Designing an antibody Fv against a plasmid stabilization system protein

The target, a plasmid stabilization system protein from Hyphomicrobiales (possibly a single domain of it): MRTLRYTPRSVAQIDRALAYVAAESPRGASNIRARVLTILTMLRERPAAGRPTSRALVRRVVVTPYPYVLDYRVTATEIVVLRFRPAARRPPN

The starting Fv: VH: QVQLVQSGAEVKKPGSSVKVSCKASGGSFRYTTFHWVRQAPGQGLEWMGGIMLVLGLTDYNQRFKGRVTITADESTSTAYMELSSLRSEDTAVYYCARTPGRDEDTVPFNYWGQGTLVTVSS VL: DIVMTQTPLSLSVTPGQPASISCRSSQSLLDDEGDTYLHWYLQKPGQSPQLLIYFASKRYSGVPDRFSGSGSGTDFTLKISRVEAEDVGVYYCMQRILYPATFGQGTKLEIK

Co-folded model of the target and the binder:
């Protein structure tokens, strides 16, 4: 089973996104948090579940039903979370 | 504003463990990360590891692999670092540091604790 | 691990004169969104480190405007336009584009 790792960018993006949501809806932030943890657990078992990107070994999963994407890299030994950000069609805030 | 207050100095014997606390006041606790950085006497700064509180996820410097455990208690707003199997080379000042989430720009290690001296001697 | 190399390791400056500290990383600190993950800290004697400059050039709140940071990619500079007695201490650059976060060796600044 692959080790789950994070970049400092991905950590900052998750914190910022969830804090932003929590300002209006603590329950909404809690629901997104729970969904993210579920996805990370699933990726450890099915590392190829995300869609390929233009970058080698980098895949993307949509945090359905929420308007976020999570980018990750798969290696033989690791799953590295690289980015967590709004889906491209969201208005800027 | 945000303050980080660490537990007091400790003297330990080789082979034992030490657990240093870092109590945060002010600001949001949950949407931040806490990090531990040490400084041996006359030496530079060395990152030991950190905890992302919102997901409860940790990452460690492999140099310390298996000896460092970082935890947090949201109910007391306190982060902890435990270092096991202590050696004389672990004599250092141990700092906690914080990286905020929502309330400010995501600036790295903008708040530091006062440091905790851990002395390992036989 | 990304190696951070500071020069000089020691600097002695007459009050009122400028000072310049260089930091070089073993790989680029520029990410694909245009942010440069290089930060500068000052540790005054007997104190904890304090943030001076983040993302290569942004001055942290309360830091005097005589401090400035510049650079990109792998080469970075911290400048103090006029050194004051309170600037004494050890300056560290730090990268945080990847874990483990790594620091330069430090540059000790003293007053002549």
């Amino acid at each position: 089973m692959r080790t789950l790792r994070y970049t400092p960018r991905s950590v900052a993006q998750i914190d910022r996104a969830l804090a932003y949501v929590a300002a209006e809806s603590p329950r909404g932030a809690s629901n997104i948090r729970a969904r993210v943890l579920t996805i990370l657990t699933m990726l450890r078992e099915r590392p190829a579940a995300g869609r390929p990107t233009s970058r080698a070994l980098v895949r993307r999963v949509v945090v359905t039903p929420y308007p976020y994407v999570l980018d990750y890299r798969v290696t033989a030994t690791e799953i590295v979370v690289l980015r967590f950000r709004p889906a491209a069609r969201r208005p800027p805030n | 504003q945000v303050q980080l207050v660490q537990s007091g100095a400790e003297v330990k014997k080789p082979g034992s463990s030490v657990k240093v606390s870092c109590k945060a006041s002010g600001g949001s606790f949950r949407y931040t990360t806490f990090h531990w950085v040490r400084q041996a006497p006359g030496q530079g700064l060395e990152w030991m590891g950190g905890i992302m509180l919102v997901l409860g996820l940790t990452d460690y410097n492999q140099r310390f692999k298996g000896r460092v455990t970082i935890t947090a208690d949201e109910s007391t707003s306190t982060a902890y670092m435990e270092l096991s199997s202590l050696r004389s080379e672990d004599t250092a000042v141990y700092y906690c540091a914080r990286t905020p989430g929502r309330d400010e720009d995501t600036v790295p290690f903008n708040y530091w604790g006062q440091g905790t001296l851990v002395t390992v001697s036989s | 691990d990304i190696v951070m190399t500071q020069t000089p390791l020691s600097l002695s400056v007459t009050p009122g004169q400028p000072a310049s500290i260089s930091c070089r990383s073993s790989q680029s600190l520029l990410d694909d969104e245009g942010d440069t993950y290089l930060h500068w800290y000052l540790q005054k004697p007997g104190q904890s480190p304090q943030l001076l400059i983040y993302f290569a050039s942004k001055r942290y709140s309360g830091v005097p405007d005589r401090f400035s940071g510049s650079g990109s990619g792998t080469d970075f500079t911290l400048k103090i336009s006029r050194v004051e007695a309170e600037d004494v201490g050890v300056y560290y650059c730090m990268q945080r584009i990847l874990y483990p976060a790594t620091f330069g060796q430090g540059t000790k600044l003293e007053i002549k």

HC and LC mark residues of the antibody's heavy and light chains, and numbering is sequential along each chain. All structures and binding outcomes here were computed from models of the complex, and none was measured.

The site centred on the target helix running from about P8 to A23, together with the preceding strand, helical R33 and L37, and the arginines R55, R83 and R85. At the start, CDR-H2 lay against target Y6, V11, I14, L18 and L37, and HC D59 paired with target R5. CDR-H1 and CDR-H3 met the central helix, CDR-L3 covered target P8, and the acidic CDR-L1 faced target R9 and nearby arginines. Each variant was compared with the baseline, the best design up to that point.

1. HC T32K, in CDR-H1, gave a predicted loss. Threonine had only grazed target D15, and lysine did the same, forming no salt bridge despite its opposite charge. Some packing appeared elsewhere, so the contacts did not explain the loss. The starting design remained the baseline.

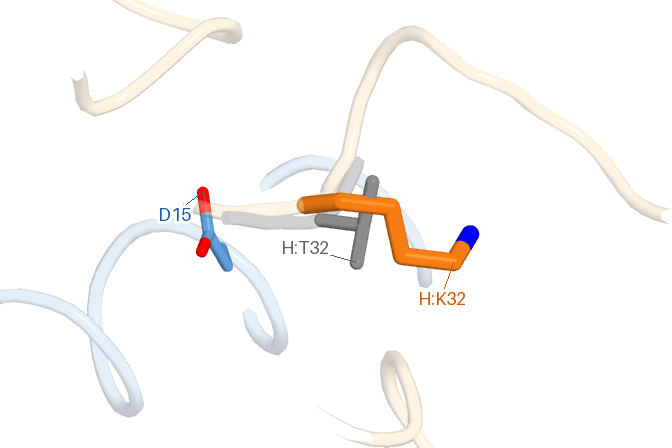
HC T32K near target D15, with the old side chain in gray, the new one in orange and the target in blue. Dashes in these pictures mark polar contacts in a single prediction; the text counts only contacts that most of the models share.

2. HC T33K with HC L55Y ranked far lower. In CDR-H1, the lysine turned marginal contacts into packing on target V11 and a salt bridge with D15. In CDR-H2, the tyrosine left the leucine's place on target I14 and L37 for L18 and R33. The pose shifted, and neighbouring HC residues lost packing on target I14 and L18. Disturbed hydrophobic packing probably outweighed the new salt bridge, although either mutation could have caused it.

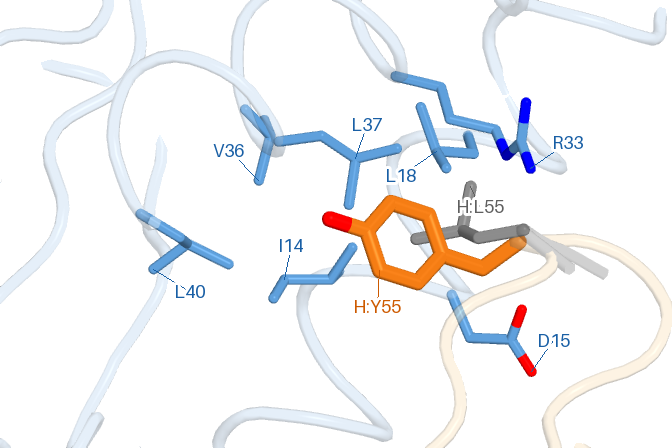
HC L55Y among target I14, D15, L18, R33 and L37, with the old binder laid onto the new pose.

3. HC L57Y, in CDR-H2, was predicted to bind better. Leucine had rested on target Y6. Tyrosine kept that contact, extended it to target R5 and hydrogen-bonded to the Y6 backbone. A broad ring with a polar tip plausibly suited this strand, which offered both side chains to cover and backbone to bond with. Elsewhere, HC L55 reached target Y6, and LC D32 replaced LC D35 as a partner of target R9. This variant became the baseline.

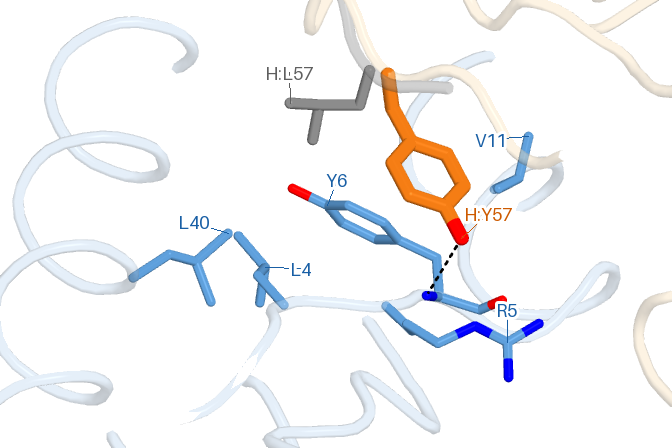
HC L57Y beside target L4, R5 and Y6.

4. LC E33D, in CDR-L1, was predicted to be harmless but brought no gain. Glutamate had formed salt bridges with target R9, R83 and R85, whereas the shorter aspartate engaged only R9. The longer reach therefore seemed dispensable, perhaps because LC D32 also paired with target R83. The baseline kept its glutamate.

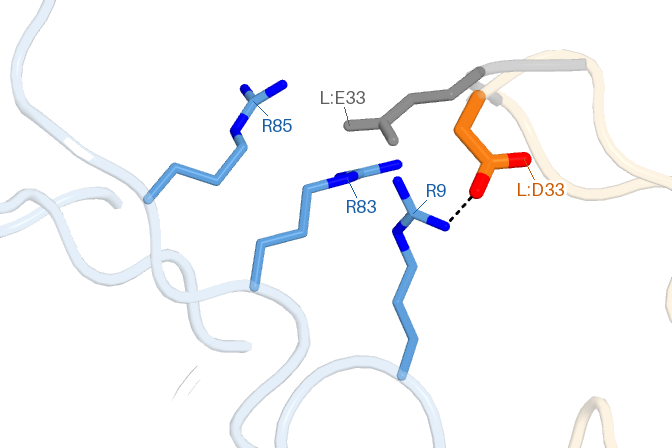
LC E33D with target R9, R83 and R85.

5. HC Y57R produced a large predicted loss. Arginine still lay against target Y6, but it gave up the packing on R5 and bonded to the backbone of L4 in place of Y6. The salt bridge from HC D59 to target R5 also disappeared. A positive side chain beside that pair may have disrupted it, adding to the cost of losing the ring.

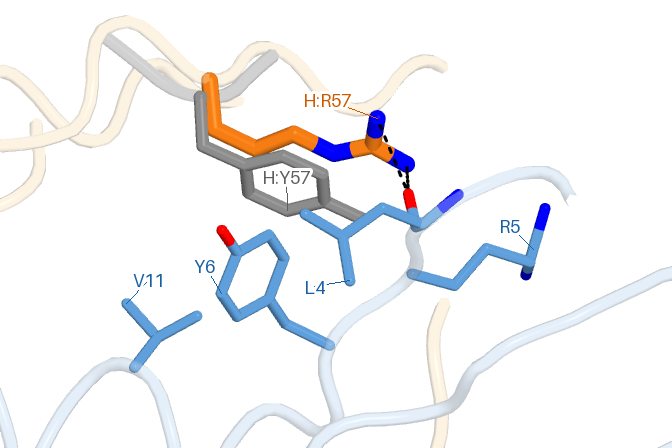
HC Y57R beside target L4, R5 and Y6.

6. With HC Y31F and HC M52F, the modelled interface deteriorated. HC F31 preserved the tyrosine's packing on target L18, A19 and A22. HC F52 kept the methionine's contacts with target V11, I14 and D15 and added Y6, but HC Y57 lost its hydrogen bond to the target backbone. A rigid ring at HC 52 may have crowded that region, although neither mutation was tested alone.

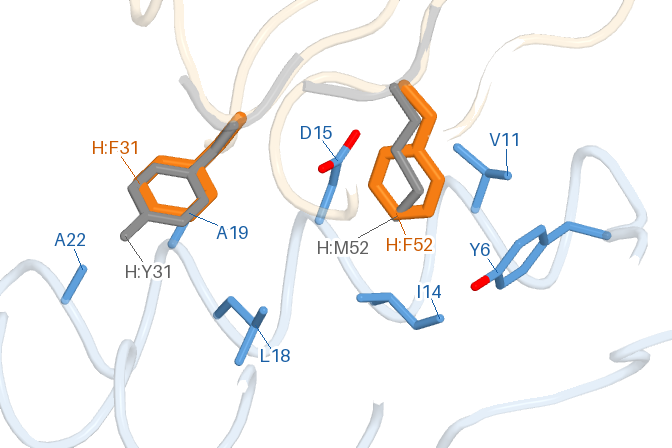
HC Y31F and HC M52F with target Y6, V11, I14, D15, L18, A19 and A22.

7. HC V54R with LC R96F was predicted to bind far worse. In CDR-H2, arginine retained the valine's contact with target L18 and its backbone hydrogen bond to R33, but brought a positive charge close to that target arginine. In CDR-L3, phenylalanine sat on target P8 as its predecessor had. Charge repulsion was a likely cause, though the pairing left this unproven.

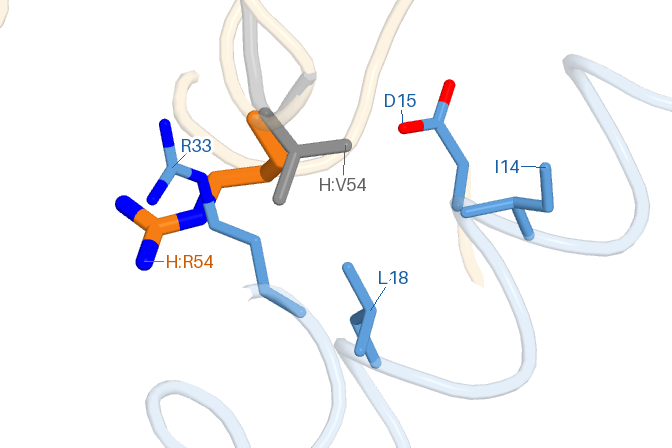
HC V54R near target I14, D15, L18 and R33.

8. HC Y57L with HC E104P ranked far below the baseline. Returning to leucine removed the packing on target R5 and the hydrogen bond to the Y6 backbone. In CDR-H3, where glutamate had scarcely reached target R16, the proline's backbone accepted a hydrogen bond from it. Undoing the gain of variant 3 probably explained some of the loss, while the proline's share remained uncertain.

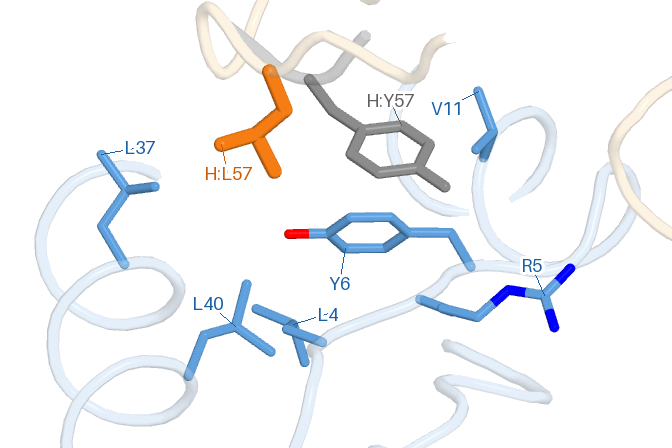
HC Y57L with target L4, R5, Y6 and L37.

9. HC Y57R with LC Y37W was predicted to be very harmful. The arginine again traded the tyrosine's backbone bond for one to target L4, and HC D59 again lost target R5. In CDR-L1, tryptophan widened the contact with target R9 to include P8. HC Y57R alone had already caused a large predicted loss, and the extra packing did not rescue it.

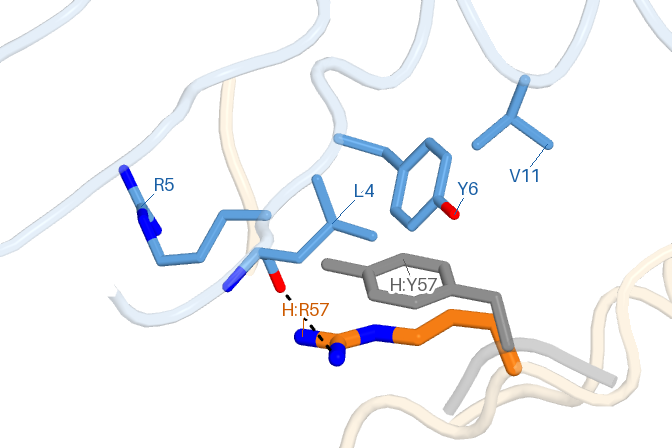
HC Y57R with target L4, R5, Y6 and V11.

10. HC L55E ranked lower. Leucine had nestled against target Y6, I14 and L37. Glutamate stayed on Y6 and hydrogen-bonded to it, but let go of the aliphatic residues. A carboxylate is costly to remove from water, and the new bond apparently did not repay placing one on this hydrophobic patch.

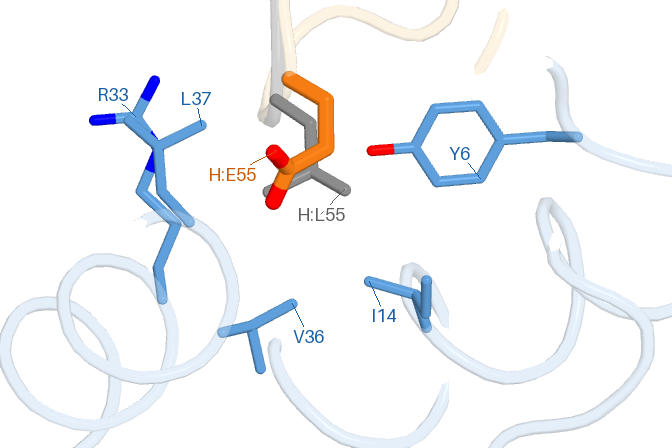
HC L55E among target Y6, I14, R33 and L37.

11. HC L55V with LC R96W left the ranking essentially unchanged. Valine held on to target Y6 and L37 but fell short of I14, while tryptophan took over the arginine's contact with target P8. Unless the mutations offset each other, HC 55 tolerated a smaller side chain that stayed hydrophobic. Neither was carried forward.

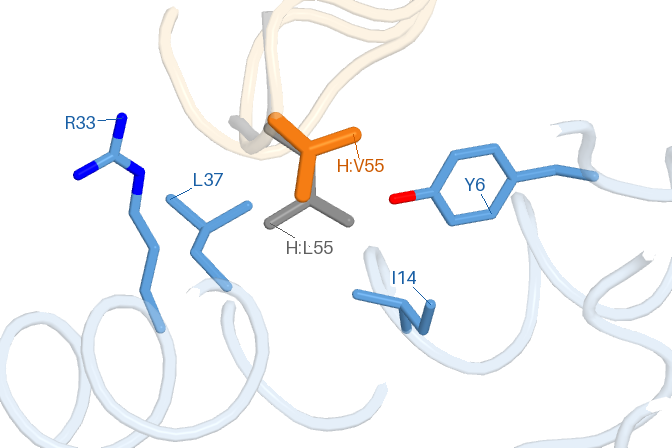
HC L55V with target Y6, I14, R33 and L37.

12. HC R30K, in CDR-H1, was predicted to be neutral. Arginine had only brushed target D15, and lysine made no lasting contact with the target. Exchanging similar charges at the rim of the site seemed to matter little, and the baseline stood.

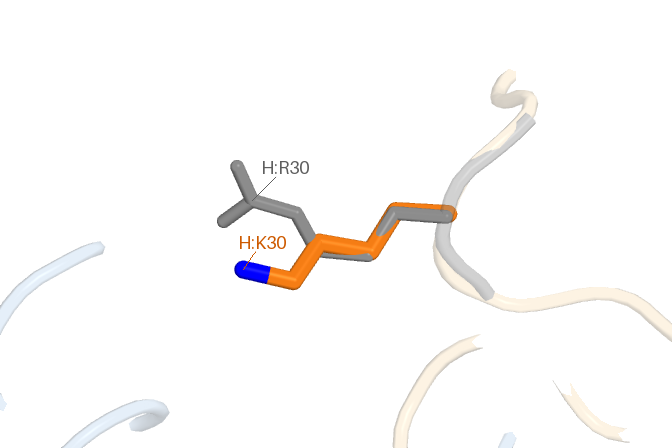
HC R30K, with no target residue near enough to be drawn.

13. HC E104R with LC E33D ranked about level with the baseline and was not kept. The aspartate again held target R9 while losing R83 and R85. At HC 104, a glutamate that had hardly touched target R16 became a like charge near it. The lack of a clear penalty suggested that this CDR-H3 position was forgiving, possibly because water screened the charges.

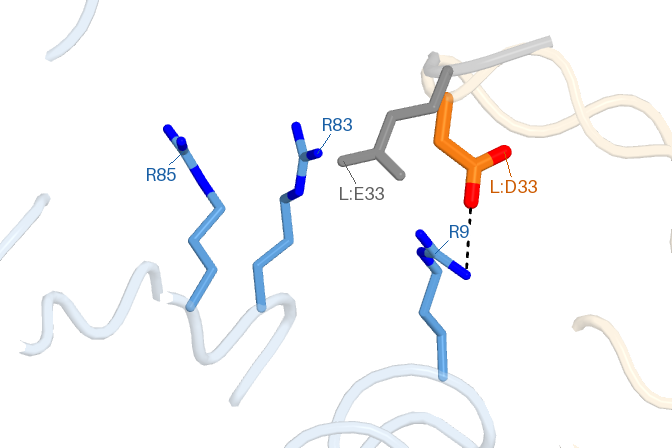
LC E33D beside target R9, R83 and R85.

14. HC G101Y with LC R96Q gave a predicted gain. In CDR-H3, glycine had made a backbone-to-backbone hydrogen bond with target R16, which tyrosine replaced with packing on target A19. Glutamine maintained the contact with target P8. The ring may have used the open space over a small alanine, and removing a positive charge may have suited the arginine-rich target, but the effects could not be separated. Both mutations entered the baseline.

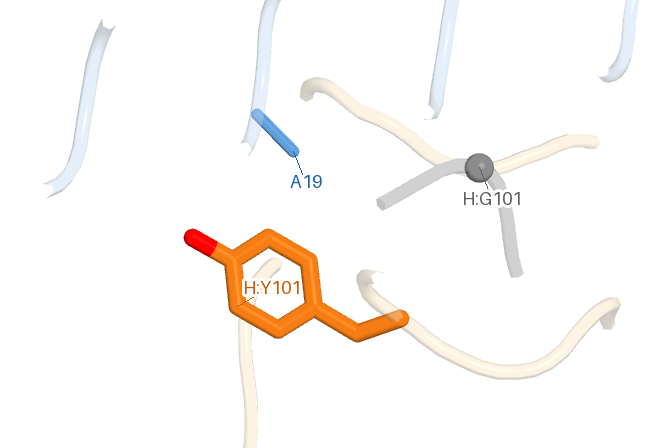
HC G101Y near target A19, with the old binder laid onto the new pose.

15. With HC Y31I, the modelled interface deteriorated sharply. Tyrosine had spanned target L18, A19 and A22, whereas isoleucine found no stable contact. HC R102 also lost target A19, and LC Y99 lost target T7. Since phenylalanine had kept the tyrosine's contacts in variant 6, this stretch of helix seemed to need the reach and flat face of an aromatic ring. The mutation was dropped.

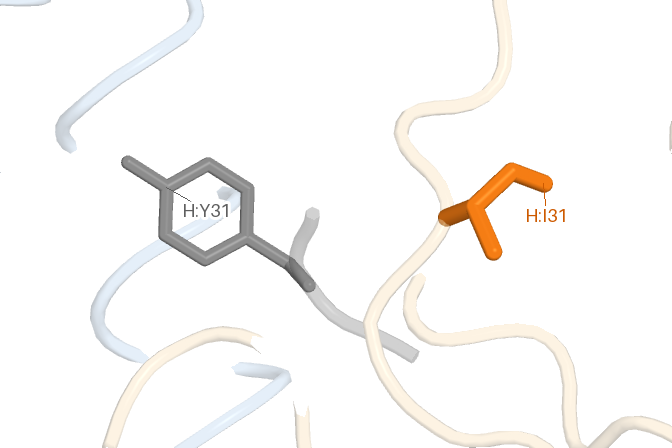
HC Y31I, with the old binder laid onto the new pose and no target residue near enough to be drawn.

The best design overall was variant 14, which carried HC L57Y, HC G101Y and LC R96Q. It ranked far higher than the start, and its interface was predicted with confidence.

Its sequence: VH: QVQLVQSGAEVKKPGSSVKVSCKASGGSFRYTTFHWVRQAPGQGLEWMGGIMLVLGYTDYNQRFKGRVTITADESTSTAYMELSSLRSEDTAVYYCARTPYRDEDTVPFNYWGQGTLVTVSS VL: DIVMTQTPLSLSVTPGQPASISCRSSQSLLDDEGDTYLHWYLQKPGQSPQLLIYFASKRYSGVPDRFSGSGSGTDFTLKISRVEAEDVGVYYCMQQILYPATFGQGTKLEIK

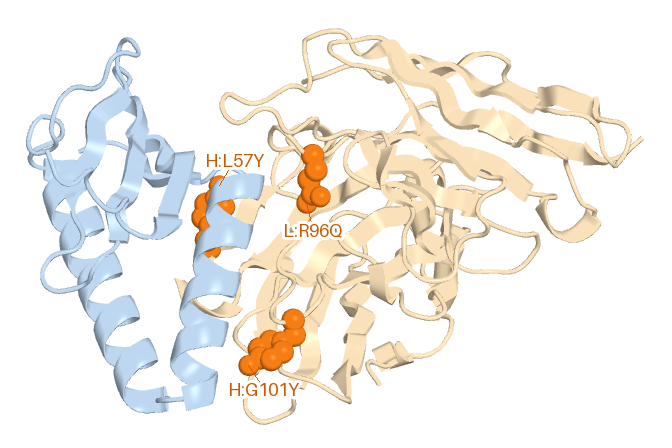
The whole final complex, with the target in pale blue, the binder in pale orange and the side chains that differ from the start as orange spheres.

Against this target, the predictions favored a hydrophobic centre flanked by aromatic rings. The clearest preferences were for tyrosine at HC 57, covering target R5 and Y6 and bonding to the strand's backbone, and for a ring at HC 31 over target L18, A19 and A22. Between them, the best models kept nonpolar, nonaromatic side chains at HC 52, 54 and 55 against target V11, I14, L18 and L37. Tyrosine at HC 101 and glutamine at LC 96 were favored as a pair.

Around that centre, the best models met the target's arginines with acids: HC D59 for target R5, and LC D31, D32 and E33 for target R9, R55 and R83, with aspartate serving about equally well at LC 33. The predictions disfavored removing the rings at HC 31 or 57, an acid at HC 55, and lysine at HC 32. Less certainly, because the mutations came in pairs, they also disfavored bulky rings at HC 52 or 55 and positive charges at HC 33 or 54.